Student: The target is a DUF3291 domain-containing protein, with this sequence: MARHLAQLNIAWMRGSIDDPVMADFVGAIDSVHKLAGRSPGFVRIVPDNGYQPWGDPKALPNLTVWEDINSLRDFTYRSAHGNLFSKRDKWFVSPGRAHMALWWFDDTGDGPDYDDAIRRLDHLQQNGPSPEAFTFGQPYDVDGVPLGMPSENRMKTDVD

The starting minibinder is: DVEEFYKLGSGDLSEEEFNKAFEKMKKMFNKLLDKYEKGELKDPKDQEILQQLMTILEDMAPFI

A model of the two together, with the target as the first chain:
């Protein structure tokens, strides 16, 4: 049994996944998922099977599992995602809420569960970062201890 | 410094302006992150810049 890091991301589409403008997004995300599969520390993509966050047909989820936060951070920020960021307004509305959450879980080879992932994202929205759900800017370790990000006011254990 | 990067979330930039600023921000972020991961990011100002860049990037990454 391993302690792994889950990441949930939600994007809200402007229209339907079947709209012609979404074809280039679908192609781009397939390439991103293949790159993730070759990245150090990647464990798996959790299939959504048509799951609709909050019952919202425009809310598109992505749930992945990683060995540690450095692996996920390296994939997220160091890989060639630039064209996705510049085109996001073409596909998605700007979120007015928390749209990404991280958490540690006991990985038995299945999950995490999408309903639990949404509950954690809602917890992050309502309460801010905690060991139950956090962000890259305010991360926690496997024991729920705040990890150092370079902000003296936010990091009680960061001595650098 | 990071002031030019706060405009990335504003919607006020052309696609060309966005791409140029974004690549510049990504290069700065990667340099600071490399130092942080090696335990070499000691200057409190640089630590704060890395935190600010992380926040900007998280706000802009709606899917992945």
């Amino acid at each position: 049994m391993a302690r792994h890091l889950a990441q949930l991301n939600i994007a809200w589409m402007r229209g339907s996944i079947d709209d012609p403008v979404m074809a280039d997004f679908v192609g781009a995300i397939d390439s991103v998922h293949k790159l993730a599969g070759r990245s150090p520390g990647f464990v798996r993509i959790v299939p959504d099977n048509g799951y609709q966050p909050w019952g919202d047909p425009k809310a598109l989820p992505n749930l992945t599992v990683w060995e540690d936060i450095n692996s996920l951070r390296d994939f997220t920020y160091r890989s060639a995602h630039g064209n996705l960021f510049s085109k996001r307004d073409k596909w998605f509305v700007s979120p007015g809420r928390a749209h990404m959450a991280l958490w540690w879980f006991d990985d038995t080879g299945d999950g995490p569960d999408y309903d639990d992932a949404i509950r954690r994202l809602d917890h992050l929205q309502q309460n801010g970062p905690s060991p139950e759900a956090f962000t890259f800017g305010q991360p926690y370790d496997v024991d729920g201890v705040p990890l150092g990000m370079p902000s003296e006011n936010r990091m009680k254990t960061d001595v650098d | 410094d990071v002031e030019e990067f706060y405009k990335l979330g504003s919607g006020d930039l052309s696609e060309e302006e966005f791409n140029k600023a974004f690549e510049k921000m990504k290069k700065m972020f990667n340099k600071l992150l490399d130092k942080y991961e090696k335990g070499e990011l000691k200057d409190p100002k640089d630590q704060e810049i890395l935190q600010q860049l992380m926040t900007i990037l998280e706000d802009m990454a709606p899917f992945i």

Tutor: All the structures and binding effects we discuss are predicted by computation, not measured at the bench.

Student: If we introduce Met60→Leu + Ala61→Asn into the binder, should we expect it to improve?

Tutor: Yes, improvement is expected. The starting design has no reliably predicted placement on the target. In the mutant, Leu60 in helix 3 rests against target Phe85, and Asn61 in the following loop hydrogen-bonds to target Tyr77. A nonpolar contact beside a directional bond may help seat the binder, though neither substitution can be credited alone. This mutant becomes the reference, the best design so far, on which new mutants are built.

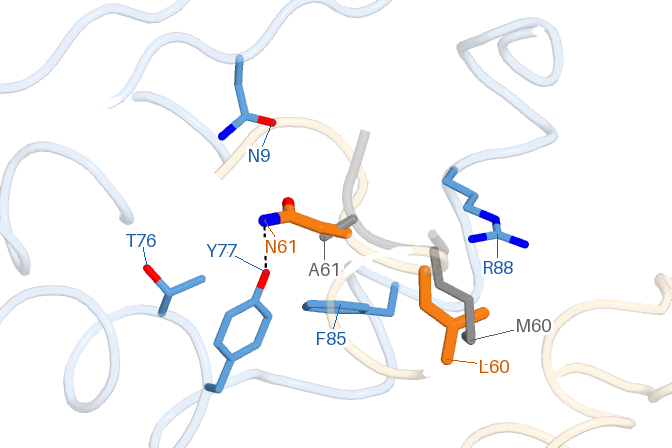
Met60→Leu + Ala61→Asn near target Tyr77, Phe85 and Arg88, with old side chains gray, new ones orange and target residues blue. The close-ups each come from a single predicted structure, whose polar contacts are dashed; a bond that most other predictions lack is treated as absent in the text.

Student: In predicted binding, is Met54→Trp an improvement or a regression from the reference?

Tutor: A regression. Binder Met54, in helix 3, lies against target Phe136 and Met149. Tryptophan keeps Phe136 but trades Met149 for target Arg73 and Gly137, while binder Gln47, Gln51 and Asn61 lose hydrogen bonds to the target. The rigid ring may be too bulky to fit without shifting its neighbors.

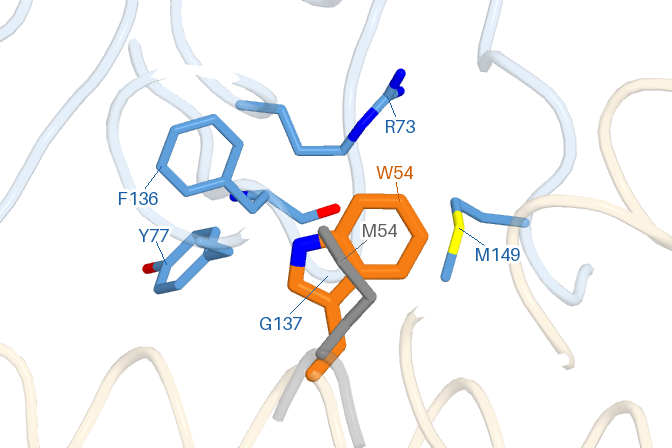
Met54→Trp with target Arg73, Tyr77, Phe136, Gly137 and Met149.

Student: True or false: relative to the reference, Leu33→Phe would favor binding.

Tutor: False; it is predicted to disfavor binding. Binder Leu33, in helix 2, contacts target Arg73 and Arg78, whose side chains have nonpolar stems. Phenylalanine keeps only Arg73. Binder Asn61 gains target Phe85, but both it and binder Gln47 lose hydrogen bonds. Leucine's smaller shape seems to suit the arginines better.

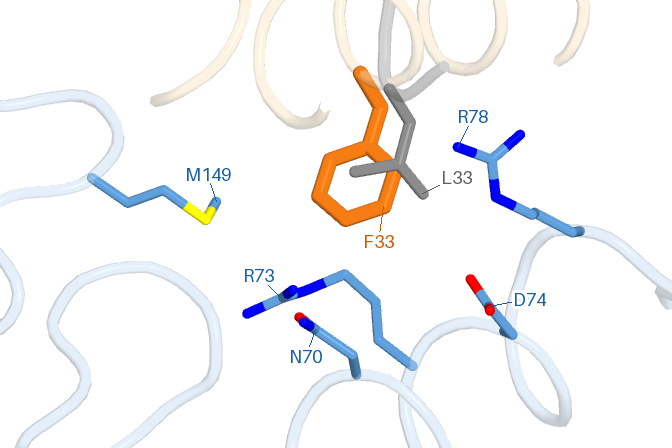
Leu33→Phe with target Asn70, Arg73, Asp74 and Arg78.

Student: Would Phe63→Gln strengthen the binder's grip?

Tutor: No, it weakens the predicted grip. Phe63, in the binder's terminal loop, nestles among target Ala11, Phe25, Ile29, Leu60, Pro61 and Asn62, and its backbone hydrogen-bonds to that asparagine. Glutamine retains only Ala11, and polar links from binder Glu37, Gln47 and Gln51 also disappear. An amide is probably a poor replacement for a ring in this largely hydrophobic pocket.

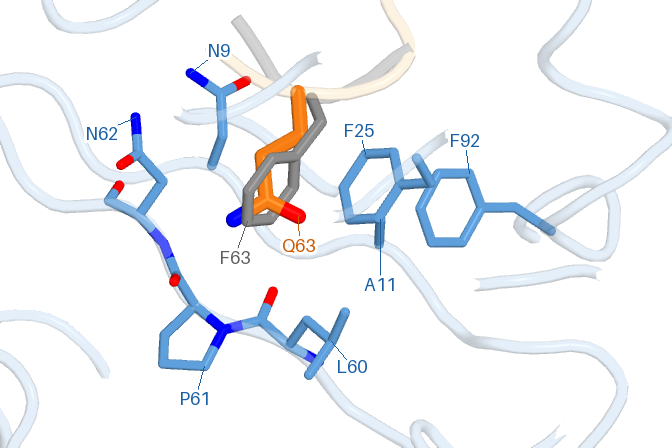
Phe63→Gln with target Ala11, Phe25, Leu60, Pro61 and Asn62.

Student: Suppose I claim that the Tyr36→Val mutant and the reference bind about equally. True or false?

Tutor: True, about equally in the predictions, so tyrosine stays. Binder Tyr36, in helix 2, hydrogen-bonds to the backbone of target Gly148 and leans on Met149 and Pro150. Valine meets target Ser151 instead. Binder Gln47 loses a hydrogen bond, but binder Asn30 gains hydrogen bonding to target Arg78, which may offset the losses.

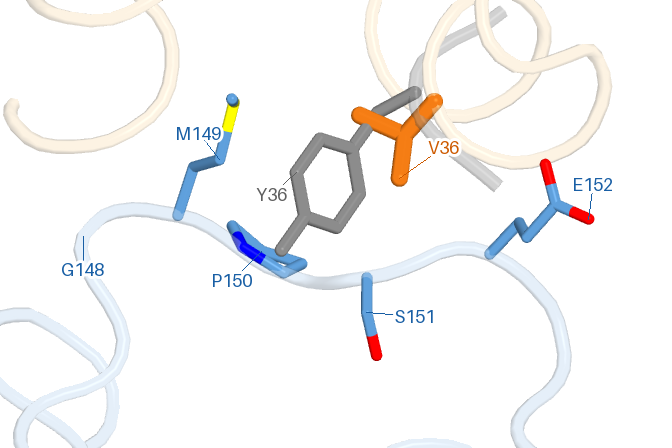
Tyr36→Val with target Gly148, Met149, Pro150 and Ser151.

Student: If we introduce Phe18→Tyr, should we expect an improvement?

Tutor: No, expect a decline. Binder Phe18, in helix 2, sits against target Phe85 and Ser86. With tyrosine, the binder can no longer be placed with confidence. Perhaps the added hydroxyl is hard to accommodate, but there are no dependable new contacts to confirm that.

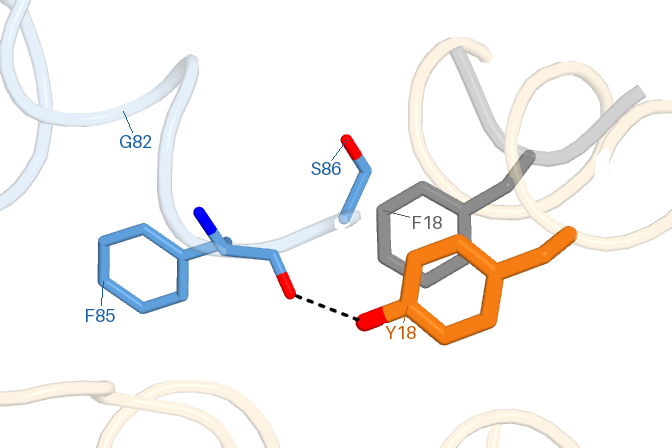
Phe18→Tyr with target Gly82, Phe85 and Ser86.

Student: Is Glu15→Met + Asp34→Trp an improvement or a regression?

Tutor: A predicted regression. Both sites are in binder helix 2. Position 15 only grazes target Ser86 and Lys87 with either side chain. Asp34, however, forms a salt bridge with target Arg78, whereas tryptophan finds no lasting partner. Binder Glu37 also loses its bridges to target Arg73 and Arg78. Lost charge pairing is a plausible cause, although the substitutions are not tested separately.

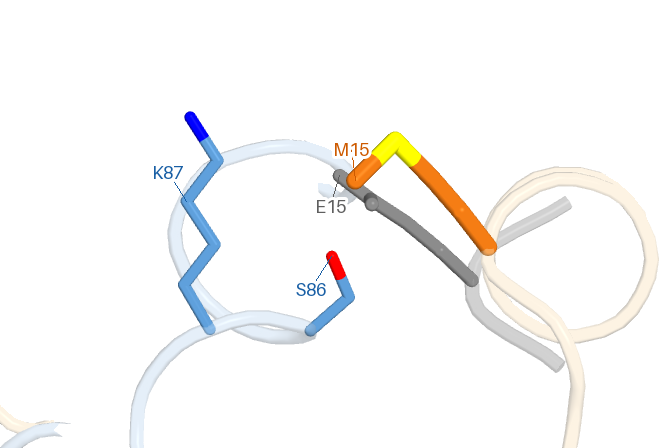
Glu15→Met with target Ser86 and Lys87.

Student: True or false: Leu50→Ile would favor binding over the reference.

Tutor: False; predicted binding is essentially unaffected, and leucine stays. Binder Leu50, in helix 3, makes no consistent contact with the target. Isoleucine reaches target Met149, but binder Glu37 loses its salt bridge to target Arg73. The gain and loss may cancel.

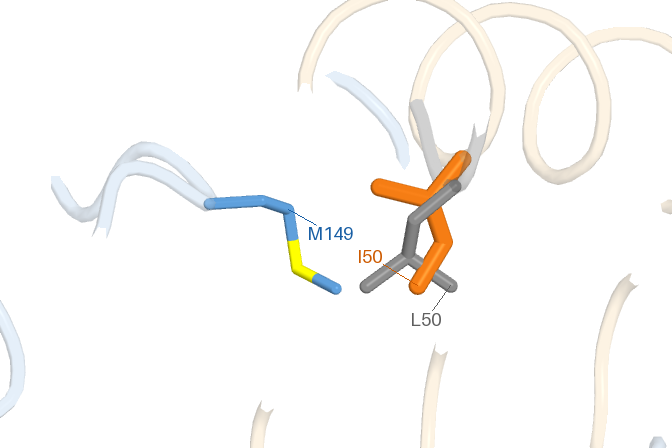
Leu50→Ile with target Met149.

Student: Would Phe22→Leu tighten the binder's hold?

Tutor: No, it is expected to loosen it. Binder Phe22, in helix 2, covers target Ala80, Gly82 and Phe85. With leucine, the binder's placement becomes uncertain. Small residues such as alanine and glycine can leave a shallow surface, which a broad ring may cover better than a branched chain does.

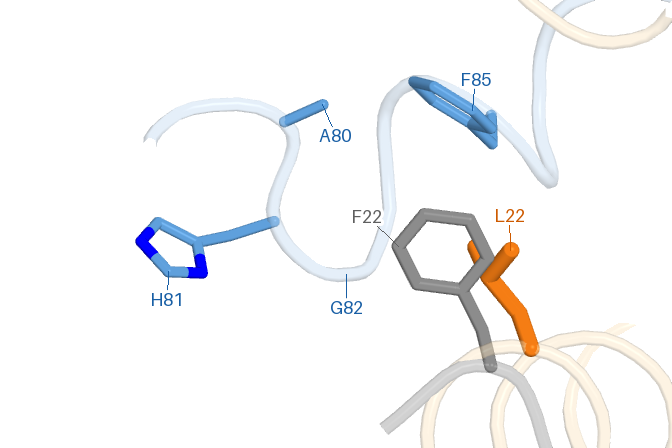
Phe22→Leu with target Ala80, His81, Gly82 and Phe85.

Student: My claim is that Leu50→Tyr and the reference bind about equally. True or false?

Tutor: False; the mutant is predicted to bind far better and becomes the reference. Where leucine has no stable partner, tyrosine lies against target Met149. Binder Glu37, Met54 and Asn61 gain contacts with target Asn70, Tyr77 and Phe85, respectively, although packing against target Pro150 and Asn61's hydrogen bond to Tyr77 are lost. Isoleucine also reaches Met149 without benefit, so that contact alone is no explanation. The larger ring may help the whole interface settle differently.

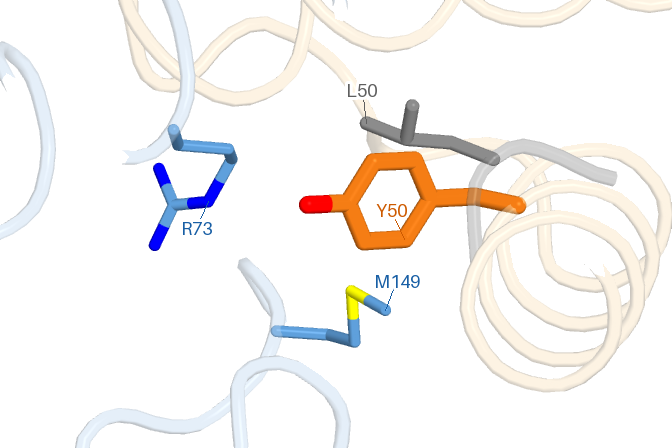
Leu50→Tyr with target Arg73 and Met149.

Student: If we introduce Lys26→Arg, should we expect the binder to improve?

Tutor: Yes, improvement is expected, and this mutant is now the reference. At this helix 2 site, both side chains hydrogen-bond to the backbone of target Arg78, but arginine also rests on target Tyr77. Its flat guanidinium group may suit an aromatic neighbor. Among other shifts, binder Asn61 leaves target Phe85 for His99 and a hydrogen bond to the backbone of target Ile10, so the benefit may not be purely local.

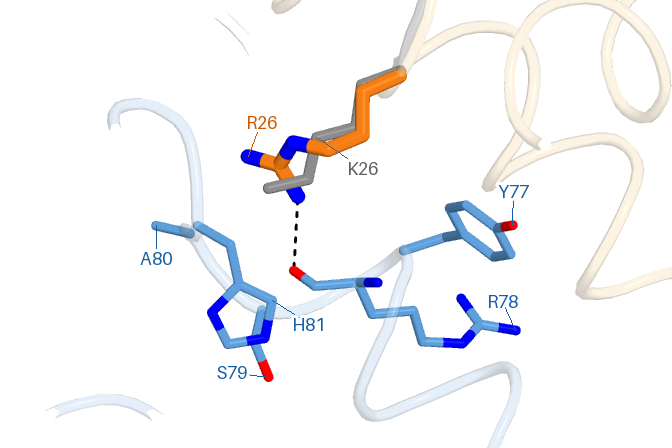
Lys26→Arg with target Tyr77, Arg78, Ser79, Ala80 and His81.

Student: For binding, is Glu37→Lys + Met54→Glu an improvement or a regression?

Tutor: The prediction is a regression. Binder Glu37, in helix 2, bridges target Arg73 and Arg78, despite lying near the like-charged target Asp74. Lysine pairs with Asp74 but gives up those bridges and brings positive charge near Arg78. Binder Glu54 pairs with Arg73 and keeps target Phe136, but loses Tyr77. The new charge pairs apparently fail to compensate, though this mutant cannot apportion the blame.

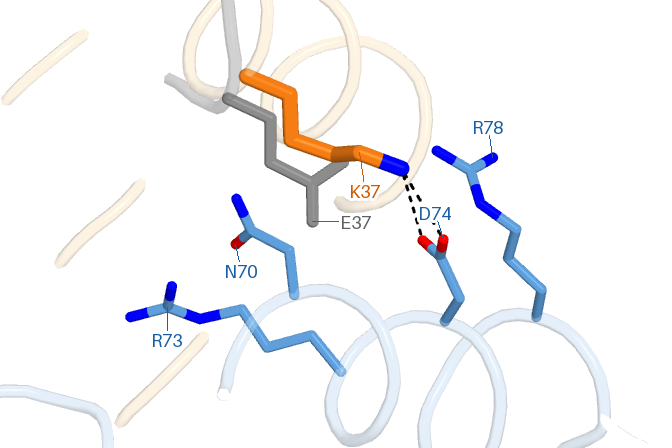
Glu37→Lys with target Asn70, Arg73, Asp74 and Arg78.

Student: True or false: Met54→Glu on its own would favor binding.

Tutor: False; it disfavors modelled binding. Glutamate touches target Tyr77 and Phe136 as methionine does, this time without a salt bridge, and helix 2 contacts are reshuffled. Pressing an unpaired charge against aromatic residues probably costs it favorable interactions with water. Together with the tryptophan result, this suggests position 54 prefers a flexible nonpolar chain of moderate size.

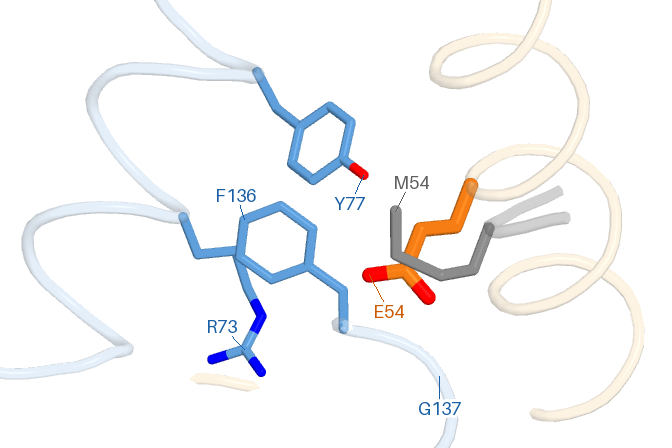
Met54→Glu with target Arg73, Tyr77, Phe136 and Gly137.

Student: Would Asp34→Glu + Leu57→Met strengthen the grip?

Tutor: No, the predicted grip is much weaker. Binder Asp34's salt bridge to target Arg78 dwindles to a glancing contact with glutamate. Position 57, in helix 3, contacts target Tyr77 either way, while binder Asn61 loses its links to target Ile10 and His99. Both substitutions look conservative, so length and shape may matter here, but we cannot tell which does the damage.

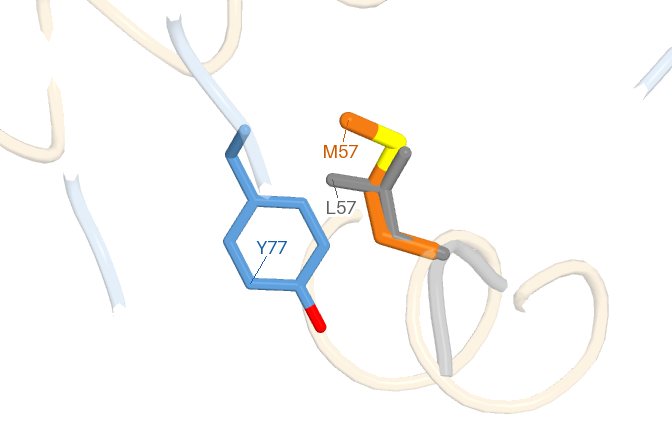
Leu57→Met with target Tyr77.

Student: Say I claim that Leu33→Phe, made on the current reference, leaves binding about equal. True or false?

Tutor: False; the mutant is predicted to bind far worse. This time phenylalanine keeps leucine's partners, target Arg73 and Arg78, and adds Asn70 and Asp74. Yet binder Phe63 loses its backbone hydrogen bond to target Asn62. The local contacts do not explain so large a drop. Since the ring fares worse in both backgrounds, its bulk may disturb how the binder sits.

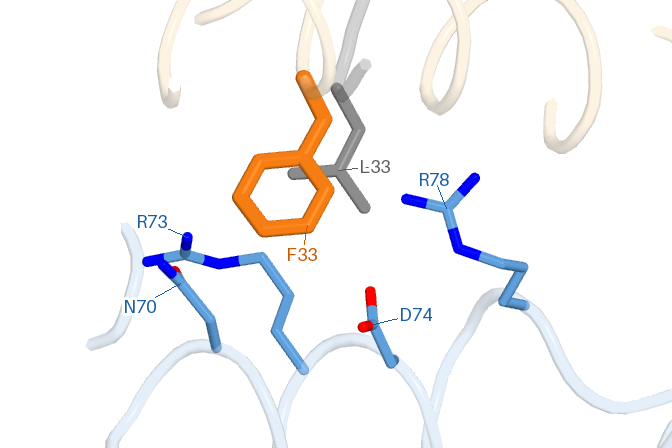
Leu33→Phe beside target Asn70, Arg73, Asp74 and Arg78.

Student: If we introduce Pro62→Lys, should we expect an improvement?

Tutor: No, expect a decline. Pro62, in the binder's terminal loop, rests on target Phe85. Lysine reaches target Arg88 and Phe92 instead. Binder Asn61 gains a backbone hydrogen bond to target His99 but loses its bond to Ile10, and binder Arg26 leaves target Tyr77. Proline's rigidity may hold the loop in a useful shape.

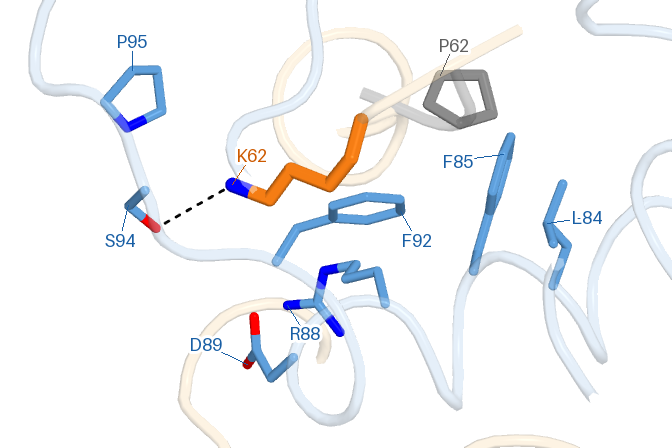
Pro62→Lys with target Leu84, Phe85, Arg88 and Phe92.

Student: Which design comes out best overall?

Tutor: The one carrying Lys26→Arg + Leu50→Tyr + Met60→Leu + Ala61→Asn. It is predicted to bind far better than the start, with a confidently modelled interface. Its sequence is: DVEEFYKLGSGDLSEEEFNKAFEKMRKMFNKLLDKYEKGELKDPKDQEIYQQLMTILEDLNPFI

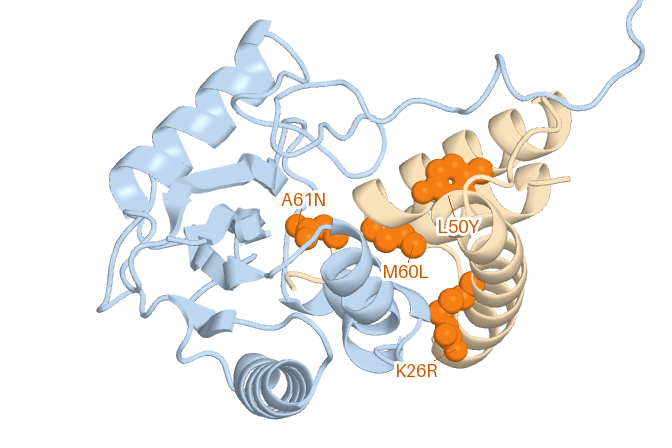
The final complex, with the target pale blue, the binder pale orange and side chains that differ from the start as orange spheres.

Student: So what does this target want from a binder?

Tutor: The predictions favor aromatic rings at particular binder sites: Phe63 in the pocket around target Phe25 and Ile29, Phe18 and Phe22 against target Phe85, and Tyr50 against target Met149. They also favor binder Arg26 and Met54 beside target Tyr77, and the binder's Leu60 and Asn61 as a pair, followed by Pro62. Facing target Arg73 and Arg78, they prefer compact Leu33 with acidic Asp34 and Glu37, though the evidence for those acids, and for binder Leu57, comes only from paired substitutions. Binder position 36 is more forgiving and tolerates valine.

On the binder, the predictions argue against bulky rings at 33 or 54, negative charge at 54, a hydroxyl on ring 18, giving up the rings at 22 or 63, and replacing the rigid proline at 62 with lysine.